User: How can a small protein grip a site that combines a strand's backbone hydrogen-bonding groups, greasy side chains and scattered charges? My target is a BFN domain-containing protein from Planctomycetota, and my design is a 75-residue minibinder.

Target sequence: MSQPADQKKFHLGFLWVVQTDLGYVGGLLVTNQLGRPLEFQCTTPIRPNKTQEILYGPTLEPFVYSELIGKTLFERLKVQPELVIICQDELIELRMAIPVPVGCLVAKSDPQQDLPDQTRIQLGMQQLRFHRDYAGDQDLLEQKCARISSDADLAEPLERVKDALLETVKSNAVA

Starting binder: MLTKKDIEELGRKTKEKIPSIKSVELGKTEPLDGFPPFWILSFKFKKIARYVSIHFPANVSVEMAEKNLEALENV

A model of the two together, with the target as the first chain:
């Protein structure tokens, strides 16, 4: 029988980054296994200057997504998730910057993401894939997957994060 | 530019305006690769045992920071 403390702390993180003409905005929502919000961390718009855009080139987005936003929001959490869920490929490298698994939702419309060399787990109504260099992450989560109802929609909390971030951008633009 | 005095005042004003806030905590990040540090206001709420934190790049205006804090009035 598993220890009660582990069962009481299957918290999920949901991370989204939007890129707008005002800059990058990130948000990280932590919920319990039933989807109840416990903590929300977000940024205001972060705008790289022109020099940074030129010097970083193609490395700018991975840095902004994973280190500047993702790692920073995660490190300030009061409520620690055991898994961070994303749907943006730019965020998969976050796993290298934080100590918990990062699971990316598999898009139903992209069968090329079903390649046999990628590991996956079923969680709720979705499948998650993990960073190639962290194959053991699926094993860490295997026994915890049953704690999430098989009809849970893990994409819905991500959509709520996205919507909250877009409202923030609208408020900044009107000001 | 947001100074420590600016962000402390914004946090205090926000708590005064929103009775459901139990406490406010201030944090700051280190600068990273030419990006400014962030000021972080973290709010703990009385009735819902929830935390909300907002990260402000230090180079944003006080007016923009205040605008984003107004959204908490609807929580």
């Amino acid at each position: 029988m598993s220890q009660p403390a582990d069962q009481k702390k299957f918290h999920l993180g949901f991370l989204w980054v939007v890129q707008t003409d005002l800059g990058y905005v990130g948000g990280l929502l932590v919920t319990n296994q039933l989807g109840r919000p416990l903590e929300f961390q977000c940024t205001t718009p972060i705008r790289p200057n022109k020099t940074q855009e030129i010097l970083y080139g193609p490395t700018l987005e991975p840095f902004v997504y994973s280190e500047l936003i993702g790692k920073t929001l995660f490190e300030r959490l009061k409520v620690q998730p055991e898994l961070v869920i994303i749907c943006q490929d730019e965020l998969i490298e976050l796993r290298m910057a934080i100590p918990v698994p990062v699971g990316c939702l598999v898009a139903k419309s992209d069968p090329q993401q079903d390649l046999p060399d990628q590991t996956r787990i079923q969680l709720g109504m979705q499948q998650l894939r993990f960073h190639r260099d962290y194959a053991g992450d699926q094993d860490l989560l295997e026994q915890k997957c049953a704690r999430i109802s098989s009809d849970a929609d893990l994409a819905e909390p991500l959509e709520r994060v996205k919507d909250a971030l877009l409202e923030t951008v609208k408020s900044n633009a009107v000001a | 530019m947001l100074t420590k005095k600016d962000i402390e005042e914004l946090g205090r004003k926000t708590k005064e305006k929103i009775p459901s806030i139990k406490s406010v905590e201030l944090g700051k990040t280190e600068p990273l690769d030419g990006f400014p540090p962030f000021w972080i206001l973290s709010f703990k709420f009385k009735k819902i045992a929830r935390y909300v934190s907002i990260h402000f790049p230090a180079n944003v205006s006080v007016e923009m920071a205040e605008k984003n804090l107004e959204a908490l009035e609807n929580v």

Advisor: It has to repay each polar group for the water it displaces while fitting the nonpolar surface. All structures and binding outcomes here are computed predictions, not measurements. Initially, the binder's third strand pairs with target L38, F40, C42 and T44, a loop lies against target F63 and L68, and the second helix reaches target N172. Each step makes replacements in the current lead, the best binder so far, and is judged against it.

User: Binder V52 grazes target F40, and P57 grazes target T44, P45 and I46. I need something at least as good as the start. Does V52→F with P57→I clear that bar?

Advisor: Yes, it is predicted to match the start, which remains the current lead. F52 rests on target F40 and the I57 backbone hydrogen-bonds to target T44, apparently adding little.

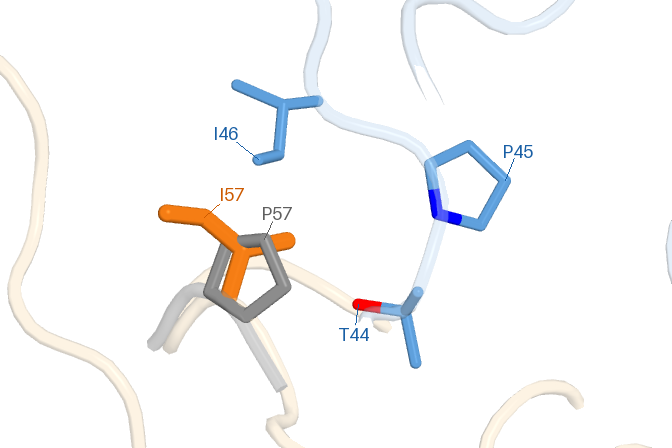
P57→I near target T44, P45 and I46, with the old side chain gray, the new one orange and target residues blue. Only one of the repeated predictions is pictured each time, with dashes for its possible hydrogen bonds; some don't hold up in repeat predictions, and the text doesn't count them.

User: Binder K28 skims target R76, while F35 nestles among target I46, P48, Q52, F63 and L68. Is K28→H with F35→L a gain-of-binding variant?

Advisor: No, predicted binding falls sharply. The H28 backbone bonds to target R76, but L35 reaches only target L68, and neighboring loop residues lose target Y56 and F63. Leucine may lack both the ring's reach and any polar substitute for it.

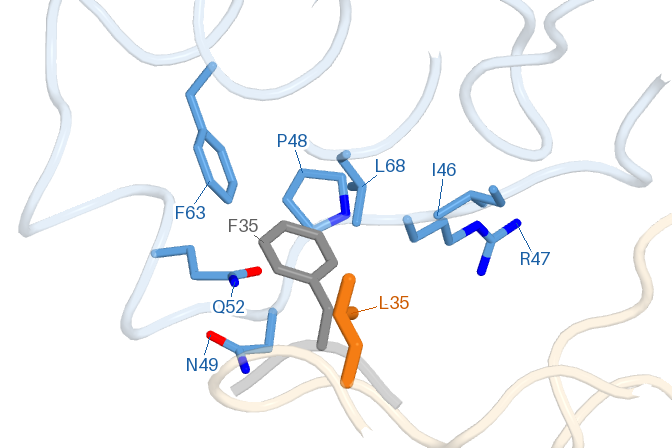
F35→L beside target I46, P48, Q52, F63 and L68.

User: What affinity change is expected from F35→N at that patch, plus A49→L, where alanine brushes target L38?

Advisor: None to speak of is predicted, so neither is kept. N35 hydrogen-bonds to target N49 and Q52, and L49 covers target P37, L38 and E39. Either gain might offset the missing ring.

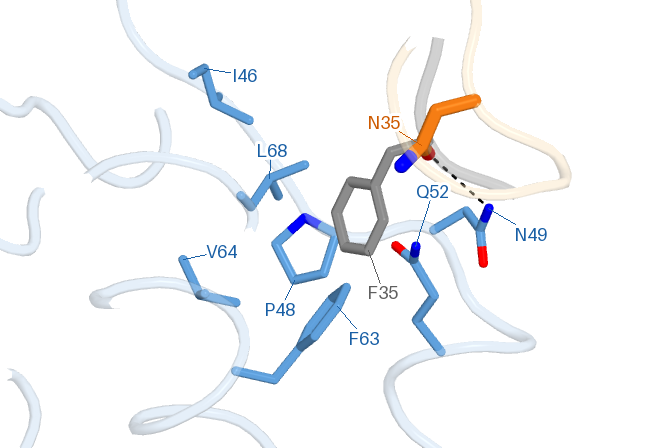
F35→N beside target N49, Q52, F63 and L68.

User: Binder F38, on the second strand, shares target I46 and L68 with F35. Would F35→Y with F38→D be an upgrade?

Advisor: No, a large predicted downgrade. The binder cannot be placed reliably, so its new contacts are unknown. Putting a charge against greasy residues is a plausible cause, though tyrosine may contribute.

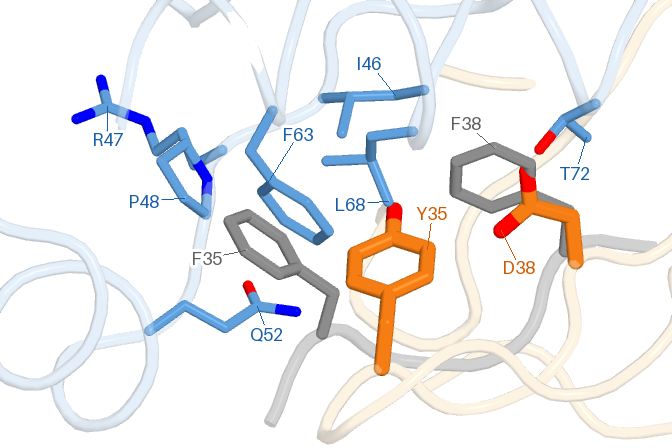
F35→Y and F38→D near target I46, F63, L68 and T72.

User: Binder Y51 pairs its backbone with target L38 and F40 and leans on target E39, K78 and V79. Good or bad for binding: Y51→R with the loop replacement F35→D?

Advisor: Very bad, by prediction, and no dependable arrangement emerges. Aspartate probably suits the ring's largely nonpolar surroundings poorly, but this step cannot separate the two replacements.

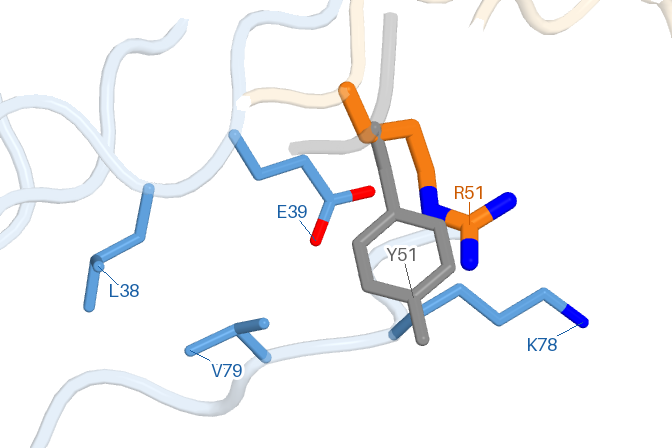
Y51→R near target L38, E39, K78 and V79.

User: Binder D33 bonds to target Y56 and touches F63; binder N68 bonds to target N172 and touches T44. Do D33→N and N68→Y render the binder less effective?

Advisor: No, it is modelled as about equally effective, and the current lead stays. N33 preserves the same contacts. Y68 lies against target T44, P45, T168 and N172, perhaps trading a hydrogen bond evenly for packing.

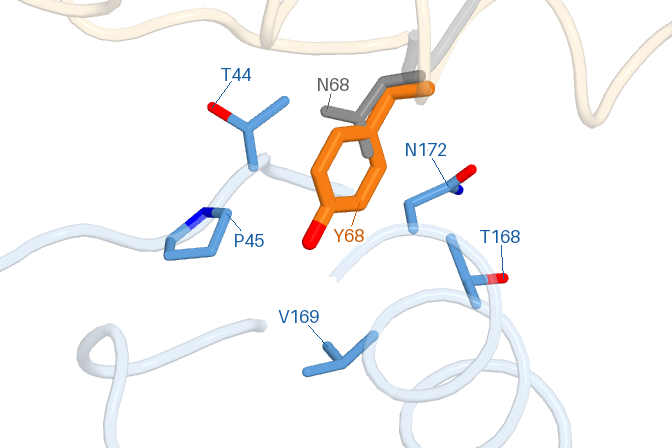
N68→Y near target T44, P45, T168 and N172.

User: Binder I40 touches target R76, and Y51 touches target E39, K78 and V79. Does I40→Q with Y51→L at least equal the current lead?

Advisor: No, its predicted binding falls far short. Q40 still meets target R76, and L51 keeps the strand pairing while losing target V79. Such modest contact changes do not explain the size of the drop.

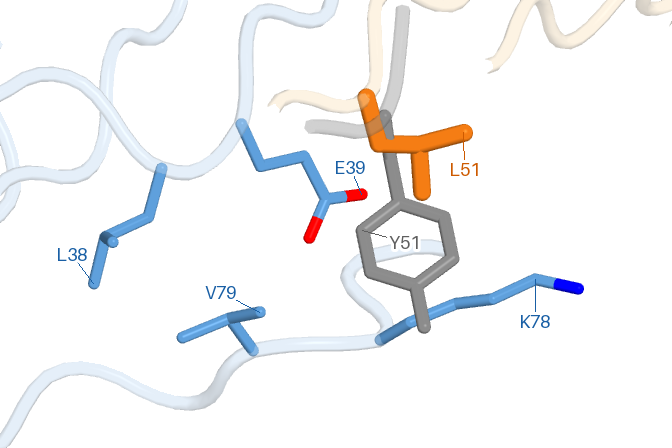
Y51→L near target L38, E39, K78 and V79.

User: Binder R50, in a loop, touches target L38, while A71, on the second helix, has no stable partner. Does R50→L with A71→F gain binding?

Advisor: Yes, it gains predicted binding and becomes the current lead. L50 spreads across target P37, L38 and E39, and F71 reaches target T168. Either may help by burying more nonpolar surface. Meanwhile, binder D33 loses its bond to target Y56.

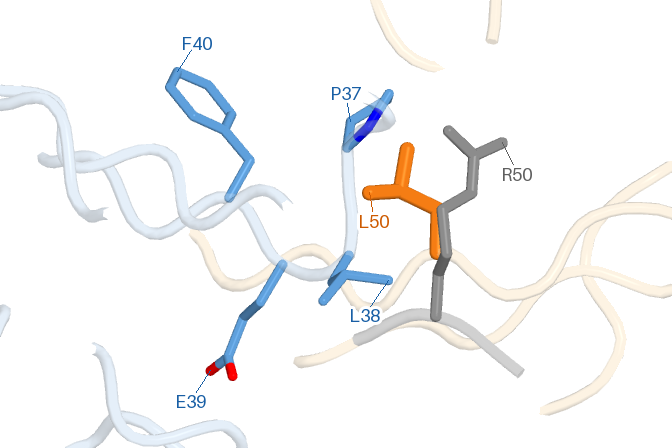
R50→L beside target P37, L38, E39 and F40.

User: Binder D33 now sits near the like charge of target E67, and Y51 rests on target E39 and K78. How should affinity change with D33→G and Y51→R?

Advisor: An increase is expected, and both are carried forward. The G33 backbone bonds to target Y56, while R51 keeps tyrosine's partners. Relief of charge repulsion is a plausible reason. Arginine's acceptance here also suggests that F35→D was the earlier problem, although the background differs.

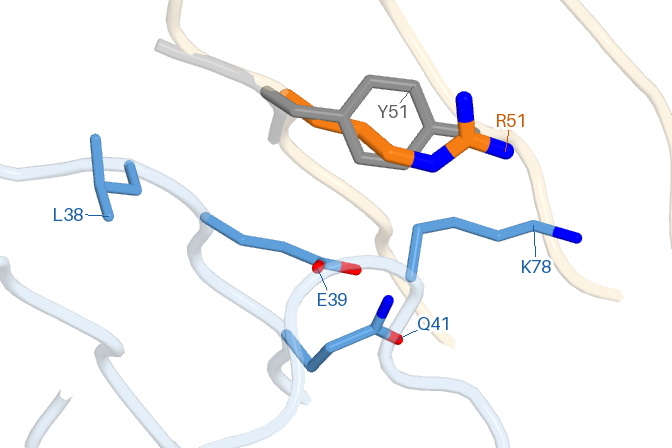
Y51→R beside target L38, E39, Q41 and K78.

User: Binder L32 lies on target F63, E67 and L68, and M64 on target N172. Suppose someone swaps in L32→W and M64→H. Is that an upgrade?

Advisor: No, a predicted downgrade. H64 retains target N172, but W32 only skims target F63 and L68, and binder G33 switches its bond from target Y56 to Q52. Tryptophan may fit this loop awkwardly.

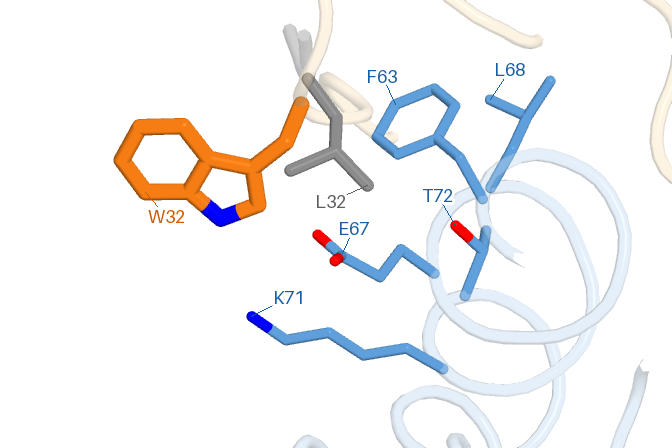
L32→W near target F63, E67 and L68.

User: Binder F35 currently contacts target P48, Q52, F63 and L68, with M64 still on target N172. Are F35→Q and M64→N good or bad together?

Advisor: Bad for predicted binding. Q35 bonds to target Q52 and the R47 backbone, and N64 to the target A173 backbone, but Q35 packs only against L68. These bonds apparently fail to repay the lost packing. The neutral asparagine variant had different bonds and possible help from A49→L.

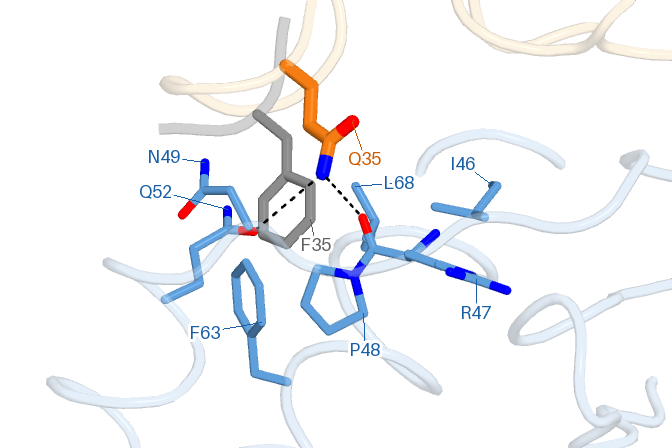
F35→Q near target R47, P48, Q52, F63 and L68.

User: Binder G33 bonds to target Y56, and I40 touches target R76. Do G33→N and I40→Y make the binder less effective?

Advisor: Yes, less effective in the prediction. N33 touches target F63 but loses the Y56 bond. Y40 stays on target R76, which loses a hydrogen bond to the binder's K28 backbone. Either missing bond could matter.

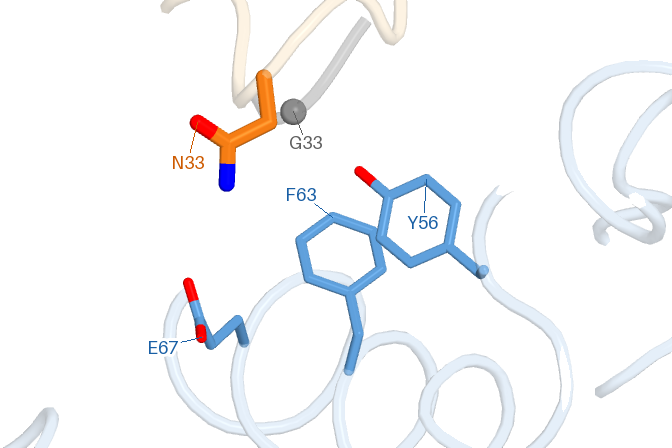
G33→N near target Y56, F63 and E67.

User: Binder L32 contacts target F63, E67 and L68, and L50 contacts target P37, L38 and E39. Does L32→F with L50→V meet the current lead's standard?

Advisor: No, it is predicted to fall short. Both positions keep their partners, binder R51 gains a salt bridge to target E39, and binder N68 loses its bond to target N172. The contacts offer no clear explanation.

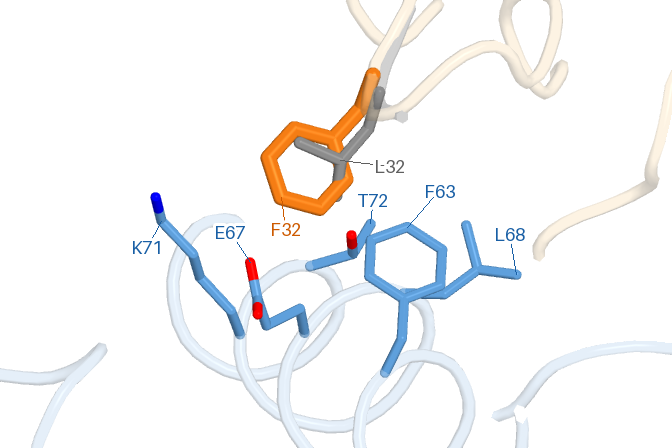
L32→F near target F63, E67 and L68.

User: Binder P19 has no lasting target contact, and A49 just brushes target P37 and L38. Should P19→S with A49→D count as a gain?

Advisor: No, computed binding is neutral, and neither is kept. S19 remains unengaged and D49 remains peripheral, which probably explains the tolerance.

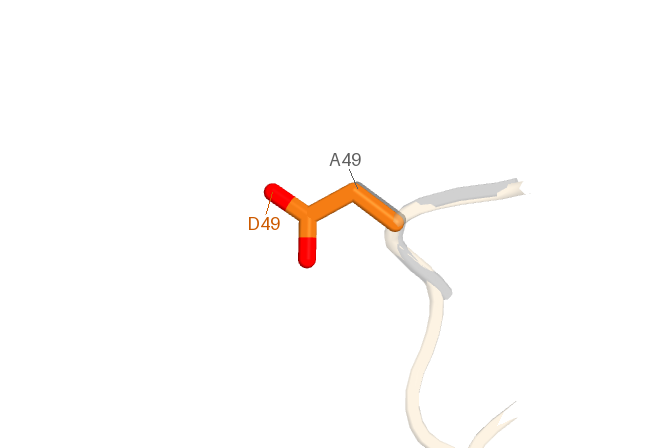
A49→D, with no target residue close enough to draw.

User: Neither binder I7, in the first helix, nor S23, in the first strand, steadily touches the target. What affinity change is expected for I7→M with S23→P?

Advisor: Essentially none is predicted, so the current lead stands. Neither new residue engages the target, and small contact shifts elsewhere seem to balance.

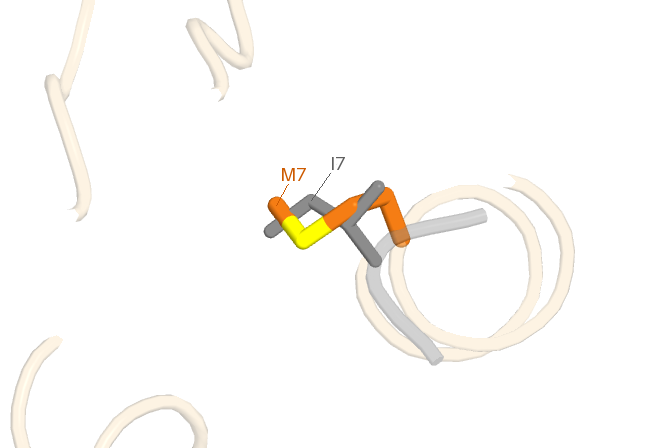
I7→M, with no target residue near enough to show.

User: Binder H55 pairs with the backbone of target C42 and T44, bonds to Q41, and lies against C42, T43, L73 and R76. Binder V60 has no regular partner. Would H55→F with V60→S be an upgrade?

Advisor: Yes, a predicted upgrade, and both join the current lead. F55 keeps the pairing and packing, exchanges the Q41 bond for close contact, and adds target T72. Binder F38 gains target T43 and T72, while S60 merely grazes target T44. A nonpolar ring plausibly fills this space better, though its effect is not isolated.

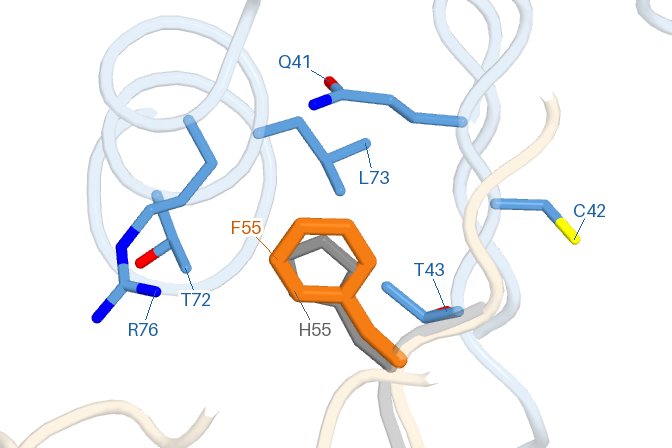
H55→F among target Q41, C42, T43, T72, L73 and R76.

User: Binder F38 now touches target T43, I46, L68 and T72. Binder N68 touches target T44 and bonds to the T168 backbone. Good or bad: F38→D with N68→Y?

Advisor: Bad, with a large predicted loss. D38 holds no steady contact, and binder L32 lets go of target F63, E67 and L68. Y68 makes the same contacts as in its earlier neutral pairing, so losing the F38 ring to a charge is the likelier cause.

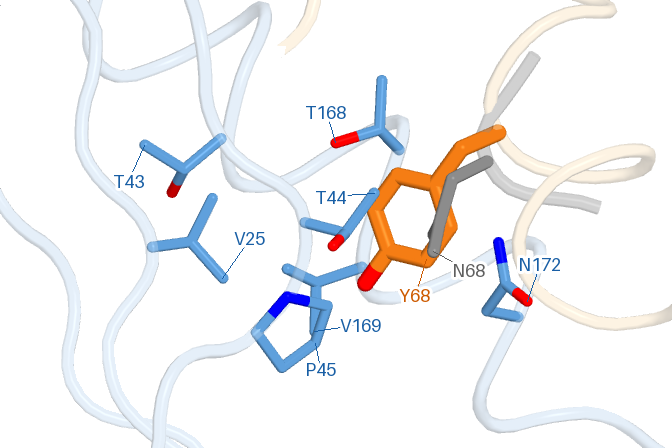
N68→Y beside target T44, P45, T168 and N172.

User: Binder L32 rests on target F63, E67 and L68, while F55 sits between the target strand and T72, L73 and R76. Do L32→R and F55→Y leave the binder less effective?

Advisor: No, predicted binding is about equal, and neither is adopted. R32 keeps leucine's partners and adds a hydrogen bond to target T72 and a salt bridge to E75, but approaches the target's positive K71. Y55 bonds to target Q41. Repulsion and the cost of shedding water may cancel these gains.

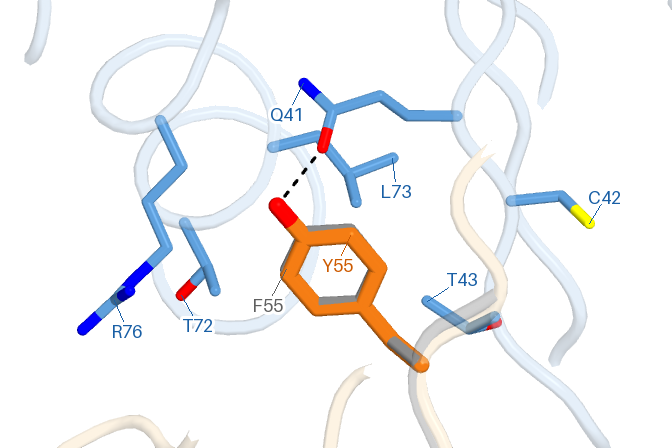
F55→Y among target Q41, C42, T43, T72, L73 and R76.

User: Which design comes out best overall?

Advisor: The one carrying D33→G, R50→L, Y51→R, H55→F, V60→S and A71→F. It is predicted to bind far better than the start, with a confidently modelled interface.

Final binder: MLTKKDIEELGRKTKEKIPSIKSVELGKTEPLGGFPPFWILSFKFKKIALRVSIFFPANSSVEMAEKNLEFLENV

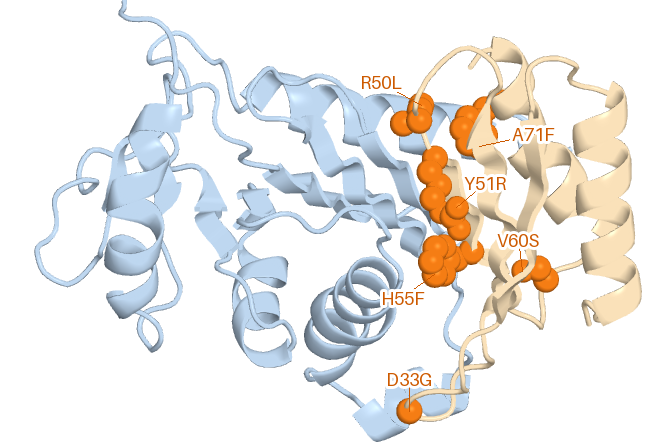
The final complex, with the target pale blue, the binder pale orange and side chains that differ from the start as orange spheres.

User: What does this target want from a binder?

Advisor: The predictions favor a paired strand flanked by nonpolar packing. Binder positions 51, 53 and 55 supply backbone bonds to target L38, F40, C42 and T44. Phenylalanine suits position 55, with tyrosine apparently tolerated, and arginine or tyrosine serves at 51. Binder phenylalanines 35 and 38 cover the patch around target I46 and L68.

Around that core, the favored binder has leucine at 50, glycine at 33 near target Y56, isoleucine at 40 against target R76, and phenylalanine at 71 against target T168. Position 32 seems to accept leucine or flexible arginine more readily than a ring.

Because replacements come in pairs, these individual preferences remain inferences. The predictions argue most strongly against aspartate at 38, aspartate or leucine at 35, and I40→Q combined with Y51→L. They also caution against giving up aromatic packing at 35 for hydrogen bonds, a trade that at best breaks even here.